# Fitting a nanobody to the charged face of a PilZ domain protein

A surface that mixes charges with greasy side chains poses an awkward chemical problem. A binder has to cover the hydrophobic parts while compensating each polar group for the water it loses. The site considered here, on a PilZ domain-containing protein from Hyphomicrobiales, puts arginines, acidic residues and leucines close together.

The target sequence: MSSAAPVINRHFLNKEESFMYDREANFPMEDTRNEARIEFTEKGMQHLSSRRCEIIKLSRSSALIGILTQFQLPQNFYLDIPSARIPLIGCLLRRVHANNIIEARFLRLLSERDLNRIFVYSTHPNHRNRTLDIYR

The starting nanobody: DVQLQESGGGLVQAGGSLRLSCAASGSISSFEHMGWWRQAPGKEREFVARIYNDGDANLADSVKGRFTISIDSAENTLALQMNRLKPEDTAVYYCFAYSDDSYWGQGTQVTVSS

Backbone model:
């Protein structure tokens, strides 16, 4: 079994693409199930809109997100995971898949602490035994 | 019907400090969290800092180590201490509070000259 990221010939990537690929190659997504919110500024820039969503896969650099109602997605948004109590995660919309699933790239790399805080509240079977270190 | 009022904005030289305050018309302990966002000309509103009702806080990477968010229970205010200010910090700063609804202040201008 191999969980390694695919090998890609970097000779065909520009500098920015290579940097982004290296981050994805090092941080494959794991299954999860976390309640979250997508927050974004609508055209007019007067108020943040907030829409419920569910994170279904997550890495330090990216997420696969199920949206619960259809709405016009912005190219940039924040992902908020209220239970995790981490800073809001700036995101770029990378891909829209069928069945209301989107793929987002993070504008910052999540720390291992961030991931642990998120996974503790996951309802996915892969994370049943995690504990929150609330006493540090 | 919650009202938020920011104060403390102004003009400051790079490397200087400012302290923003946000007064709420009701008890700030009733909010799940409060925070600060900012908006520079031509840019989208950007998250700066958030503090929860139990005192836990988090800040955007761009301001960590320079800004501190706090609650002054005696004054019933939210504060943002901004140190080592940079021209990139120039923006209108908005107070934000959340419970069942979102509440925004009208904003206070911070201008950092080089």
């Amino acid at each position: 079994m191999s969980s390694a990221a695919p090998v890609i010939n970097r000779h065909f990537l520009n500098k920015e693409e290579s940097f982004m690929y290296d981050r994805e190659a090092n941080f494959p997504m794991e299954d999860t199930r976390n309640e979250a919110r997508i927050e974004f500024t609508e055209k007019g820039m007067q108020h943040l809109s907030s829409r419920r969503c569910e994170i279904i896969k997550l890495s330090r650099s990216s997420a696969l997100i199920g949206i619960l109602t259809q709405f016009q997605l912005p190219q940039n948004f924040y992902l908020d995971i209220p239970s995790a109590r981490i800073p809001l995660i700036g995101c770029l919309l990378r891909r829209v898949h069928a069945n209301n699933i989107i793929e987002a790239r993070f504008l910052r790399l999540l720390s291992e602490r961030d991931l642990n805080r998120i996974f503790v509240y996951s309802t996915h079977p892969n994370h049943r035994n995690r504990t929150l270190d609330i006493y540090r | 019907d919650v009202q938020l009022q920011e104060s403390g904005g102004g003009l400051v030289q790079a490397g200087g400090s400012l302290r923003l305050s946000c007064a709420a018309s009701g008890s700030i302990s009733s909010f799940e969290h409060m925070g600060w966002w900012r908006q520079a000309p031509g840019k989208e509103r950007e998250f700066v800092a958030r503090i929860y009702n139990d005192g836990d806080a988090n800040l955007a990477d761009s301001v960590k180590g320079r800004f501190t968010i706090s609650i002054d229970s005696a004054e019933n205010t939210l504060a943002l201490q901004m140190n080592r200010l940079k021209p990139e910090d120039t923006a209108v700063y908005y107070c934000f509070a959340y419970s069942d609804d979102s509440y925004w202040g009208q904003g206070t201008q911070v201008t950092v000259s080089s």

All structures and effects on binding come from computer modelling, not from measurement. Residues are numbered sequentially along each chain, without an antibody numbering scheme.

At the start, the nanobody's framework residues Trp37, Phe47 and Trp104 cover a patch formed by target Leu48, Tyr78, Pro87 and Leu88. Its second binding loop, CDR2, meets the target's Arg85 loop and nearby Asp80 and Arg117. Each candidate is compared with its parent, the best design up to that point.

## CDR2 and the target's Arg85 loop

The first candidate combines Tyr52 to Phe in CDR2 with Ser102 to Glu in CDR3, and is computed to be unfavorable. In the parent, Tyr52 rests against target Arg85, while Ser102 has no lasting partner. The mutant cannot be placed reliably on the target, so it is unclear whether the missing hydroxyl or the added charge is responsible.

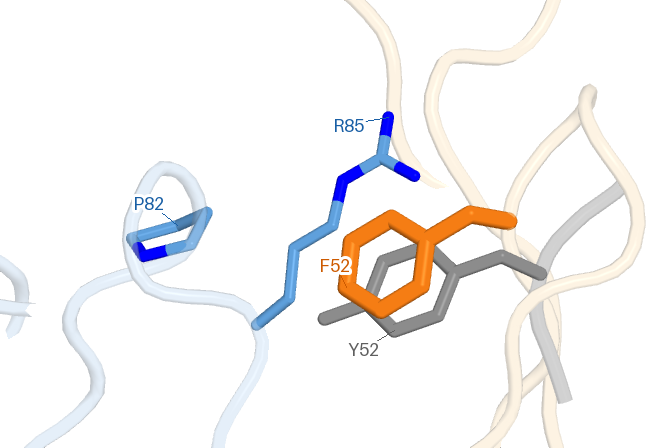
Tyr52 to Phe beside target Pro82 and Arg85, with the old side chain gray, the new one orange and target residues blue. Only one of the repeated predictions is pictured each time, with dashes for its possible hydrogen bonds; some don't hold up in repeat predictions, and the text doesn't count them.

Asp54 to Glu, in CDR2, is computed to be strongly unfavorable. Asp54 forms a salt bridge with target Arg85, and the Glu version has no dependable bound structure. Since the charge is unchanged, the likely problem is geometry: an extra methylene may push the carboxylate past its partner.

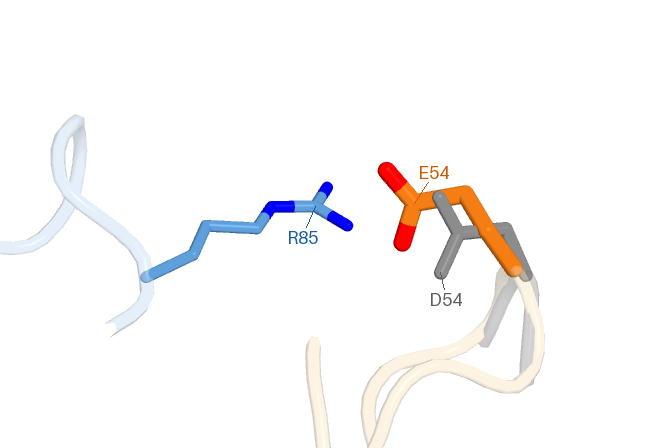
Asp54 to Glu, overlaid on the parent's pose, with target Arg85.

Together, Ile28 to Thr in CDR1 and Asp56 to Glu in CDR2 are computed to be strongly favorable. Position 28 makes no persistent contact in either form. Asp56 pairs with target Arg117, whereas Glu56 keeps that salt bridge and also lies along target Arg85 and pairs with its charge. The longer reach plausibly explains the gain, although the mutations are not tested separately. Both pass into the new parent.

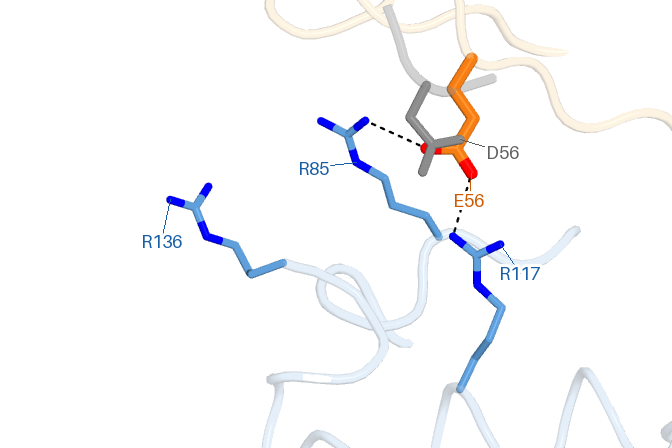
Asp56 to Glu with target Arg85, Arg117 and Arg136.

For Glu56 to Ile, the computed effect is strongly unfavorable. Isoleucine offers a hydrocarbon surface but cannot replace the salt bridges to target Arg85 and Arg117, and no convincing complex emerges. Packing alone seems insufficient here.

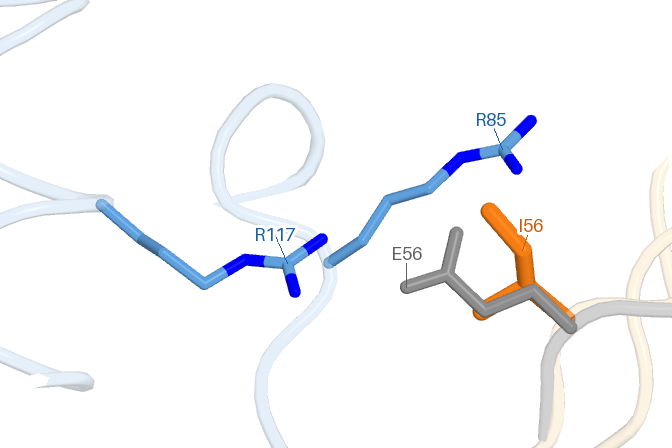
Glu56 to Ile, superimposed on the parent's pose, with target Arg85 and Arg117.

Asn58 to Leu, further along CDR2, is computed to be highly unfavorable. Asn58 hydrogen bonds to the backbone of target Arg85 and nestles against Ile86 and Pro87. Leucine is similar in size, but its side chain cannot hydrogen bond, which may be why the nanobody's placement becomes uncertain.

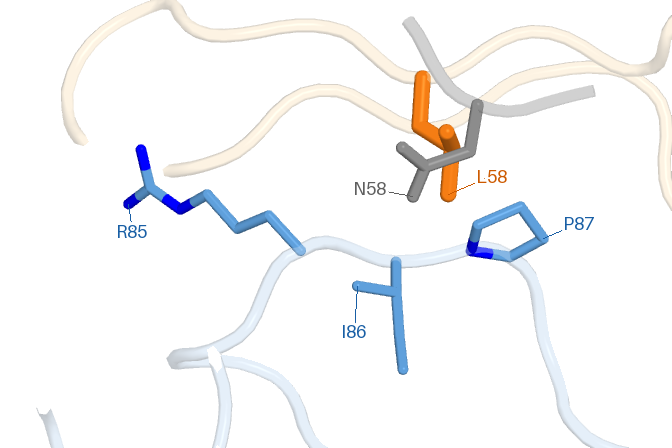
Asn58 to Leu beside target Arg85, Ile86 and Pro87.

The next candidate pairs Arg50 to Ile with Tyr52 to Asn, and the prediction is strongly unfavorable. Arg50, in CDR2, forms a salt bridge with target Asp80, hydrogen bonds to the Ile86 backbone and leans on Leu88. Isoleucine cannot supply those polar interactions, and Asn52 lacks the ring that lies against target Arg85. Either loss could matter, and there is no trustworthy structure to distinguish them.

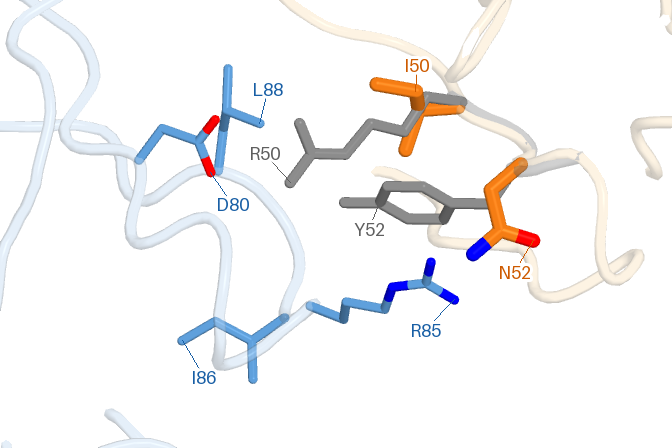
Arg50 to Ile and Tyr52 to Asn, overlaid on the parent's pose, with target Asp80, Arg85, Ile86 and Leu88.

Asn58 to Tyr is computed to be unfavorable by a wide margin. The parent's close fit against target Arg85, Ile86 and Pro87 gives way to an unresolved binding mode. Tyrosine can hydrogen bond, but its hydroxyl sits at the far end of a bulky ring, probably too distant to stand in for the amide.

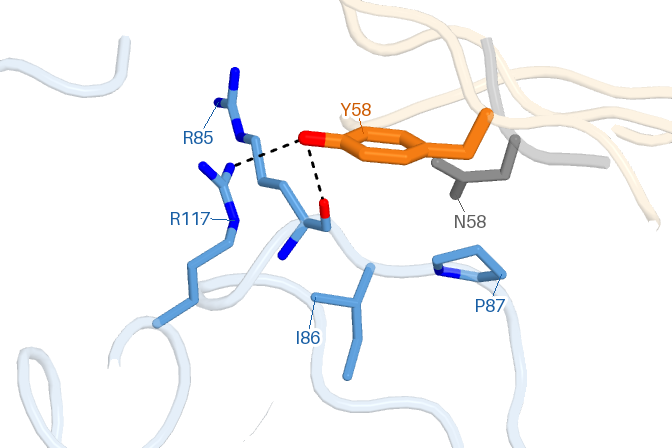
Asn58 to Tyr with target Arg85, Ile86, Pro87 and Arg117.

## CDR3 and the target strand bearing Arg37 and Glu39

Tyr98 to Arg, in CDR3, is computed to be favorable. The tyrosine has no consistent contact, while the arginine makes a salt bridge with target Glu39. It also approaches the like charge of target Arg37, but the attraction apparently outweighs the repulsion. Arg98 is carried forward.

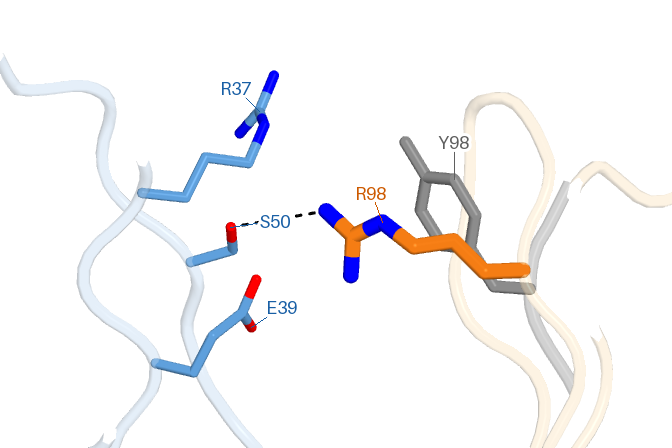
Tyr98 to Arg with target Arg37, Glu39 and Ser50.

## CDR2 around target Pro82, Pro87 and Arg117

A candidate with Tyr52 to Phe and Leu59 to Phe is computed to be favorable, and becomes the parent. Phe52 keeps the contact with target Arg85 and adds Pro82, a good chemical match for an aromatic ring. Position 59 only grazes target Pro87, before and after. Elsewhere, nanobody Glu32 settles against Pro82 and nanobody Arg45 hydrogen bonds to target His47, while Glu56 loses its salt bridge to Arg85.

Phe52 has now appeared in both a loss and a gain. That casts suspicion on the earlier Ser102 to Glu, but the parents differ and neither candidate isolates Phe52.

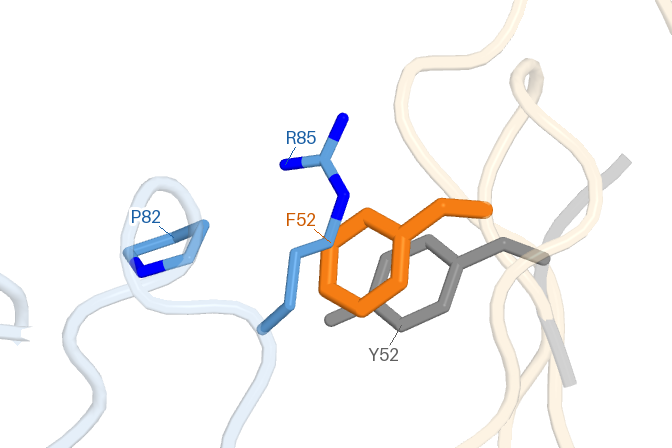
Tyr52 to Phe with target Pro82 and Arg85.

On this parent, Asn58 to Tyr is computed to be strongly unfavorable. Asn58 still holds the backbone of target Arg85 and touches Ile86 and Pro87, and the tyrosine again leaves the complex poorly defined. The nearby mutations do not seem to have made room for a ring.

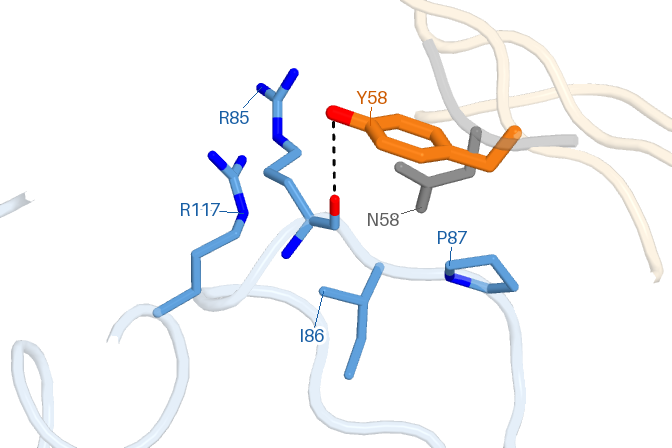
Asn58 to Tyr beside target Arg85, Ile86, Pro87 and Arg117.

Combining Glu56 to Gly with Ala57 to Thr gives a strongly unfavorable prediction. Glycine gives up the salt bridge to target Arg117 and the packing against Arg85, while position 57 has no stable contact either way. Nanobody Glu32 and Phe52 also slip off target Pro82, and Arg50 off Leu88. Losing the acid may loosen the whole loop, though Thr57 could contribute.

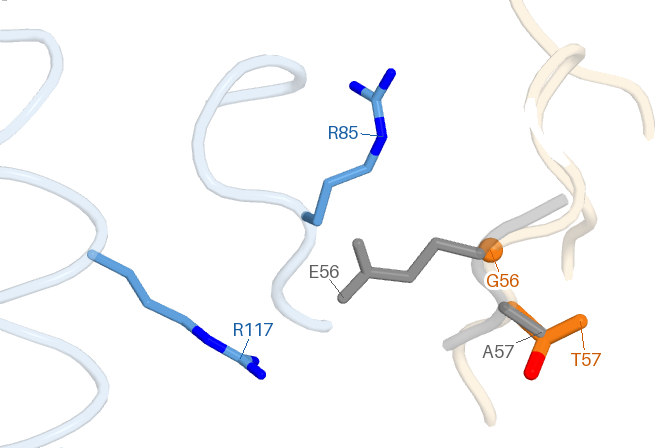
Glu56 to Gly and Ala57 to Thr with target Arg85 and Arg117.

Glu56 to Arg, a charge reversal, is computed to be highly unfavorable. Arg56 still lies against target Arg85 and even hydrogen bonds to its backbone, but it puts a positive charge beside Arg117, where the salt bridge was. Contacts from nanobody Glu32, Arg45 and Phe47 to target Pro82, His47 and Pro87, respectively, also disappear. The new hydrogen bond appears to be poor compensation for mismatched charge.

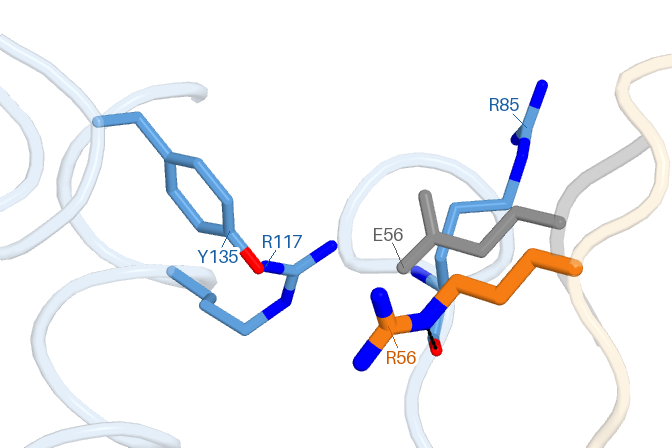
Glu56 to Arg with target Arg85, Arg117 and Tyr135.

## The charges facing CDR3

Arg98 to Lys is computed to be unfavorable. Both side chains press against target Arg37, close to its positive charge, but only arginine forms the salt bridge to Glu39. Its longer reach and broad guanidinium group probably make the difference. Nanobody Phe52 also loses target Pro82. Gains elsewhere do not rescue the candidate: salt bridges from Glu32 to target Arg37 and from Glu56 to target Arg85, and a hydrogen bond from Asn58 to the target's Ile86 backbone.

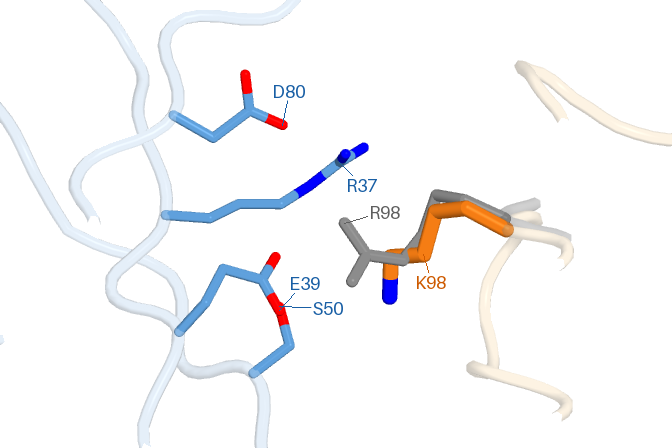
Arg98 to Lys with target Arg37, Glu39, Ser50 and Asp80.

## The target backbone from Arg85 to Pro87

Asn58 to Phe, with Asp100 to Trp in CDR3, is computed to be strongly unfavorable. Phenylalanine has no side-chain donor for the backbone of target Arg85, while the replaced Asp100 only brushes target Arg37. The mutant's contacts cannot be read with confidence. Earlier results point toward position 58, but the bulky tryptophan may add its own cost.

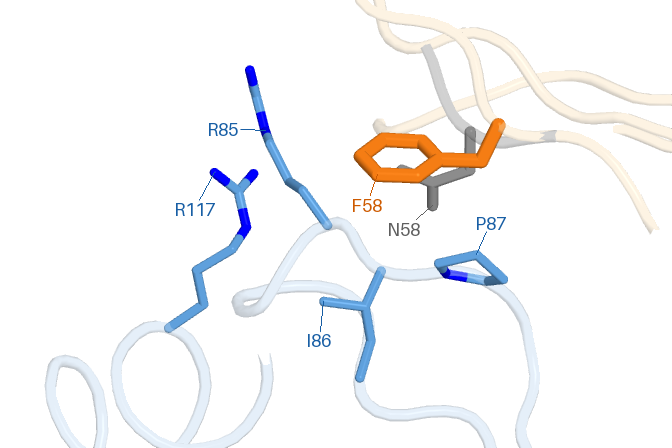
Asn58 to Phe with target Arg85, Ile86, Pro87 and Arg117.

When Asn58 to Arg accompanies Phe59 to Tyr, the computed result is highly unfavorable. A long cation replaces the compact amide beside target Arg85, and a hydroxyl joins a ring that merely skims Pro87. No clear docking arrangement results. Size and charge at position 58 are plausible causes, though not separable from the effect of Tyr59.

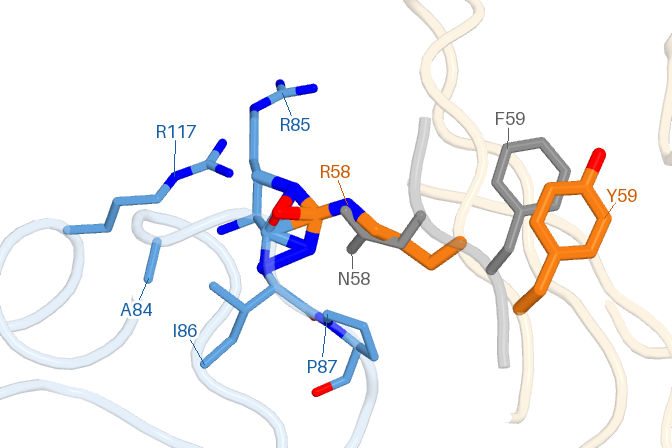
Asn58 to Arg and Phe59 to Tyr with target Ala84, Arg85, Ile86, Pro87 and Arg117.

Asn58 to Asp is computed to be strongly unfavorable. Aspartate has nearly the same shape, and its charge might seem suited to the nearby target arginines, yet the nanobody finds no reliable position. Asparagine probably donates its hydrogen bond to the backbone carbonyl of target Arg85, which a carboxylate cannot do.

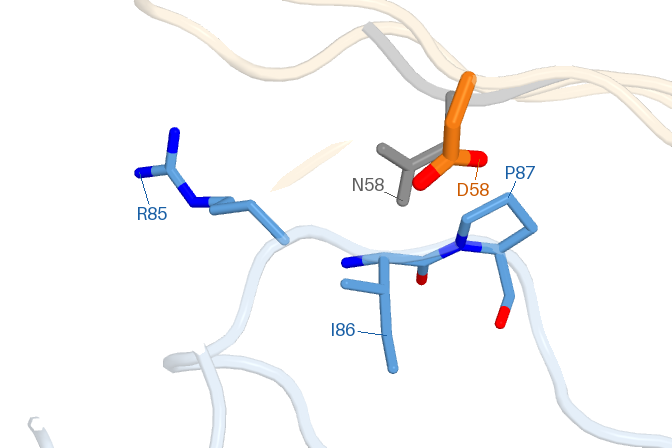
Asn58 to Asp beside target Arg85, Ile86 and Pro87.

## The whole interface

The best design carries Ile28 to Thr, Tyr52 to Phe, Asp56 to Glu, Leu59 to Phe and Tyr98 to Arg. It is computed to be far more favorable than the starting nanobody, and its interface is predicted with confidence.

Its sequence: DVQLQESGGGLVQAGGSLRLSCAASGSTSSFEHMGWWRQAPGKEREFVARIFNDGEANFADSVKGRFTISIDSAENTLALQMNRLKPEDTAVYYCFARSDDSYWGQGTQVTVSS

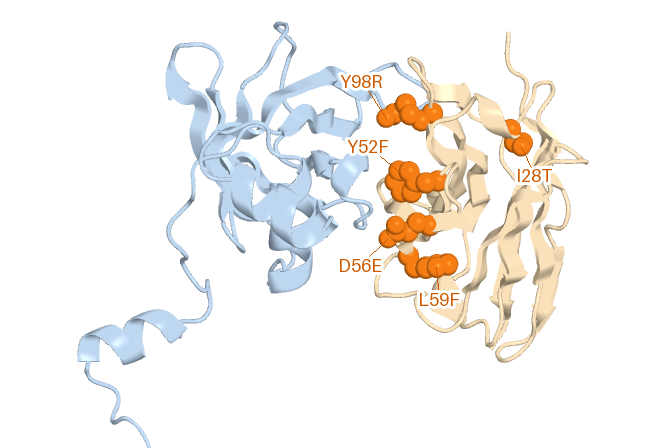
The final complex, with the target pale blue, the nanobody pale orange and side chains that differ from the start as orange spheres.

The predictions favor a binder that combines hydrophobic cover with precisely placed polar groups. Nanobody Trp37, Phe47 and Trp104 cover the patch around target Leu48, Tyr78 and Leu88, although no candidate tests them. Arg50 pairs with target Asp80 and an aromatic ring at 52 lies against target Arg85, but the evidence for both comes from combined mutations.

The clearest preferences are a short acid at 54 for target Arg85, a longer acid at 56 for target Arg117, asparagine at 58 for the loop backbone, and arginine at 98 for target Glu39. The predictions argue against neutral or positive residues at 56, and against bulk or the loss of a hydrogen-bond donor at 58. They also discourage the seemingly conservative Glu at 54 and Lys at 98: on this surface, a matching charge appears to need a matching reach.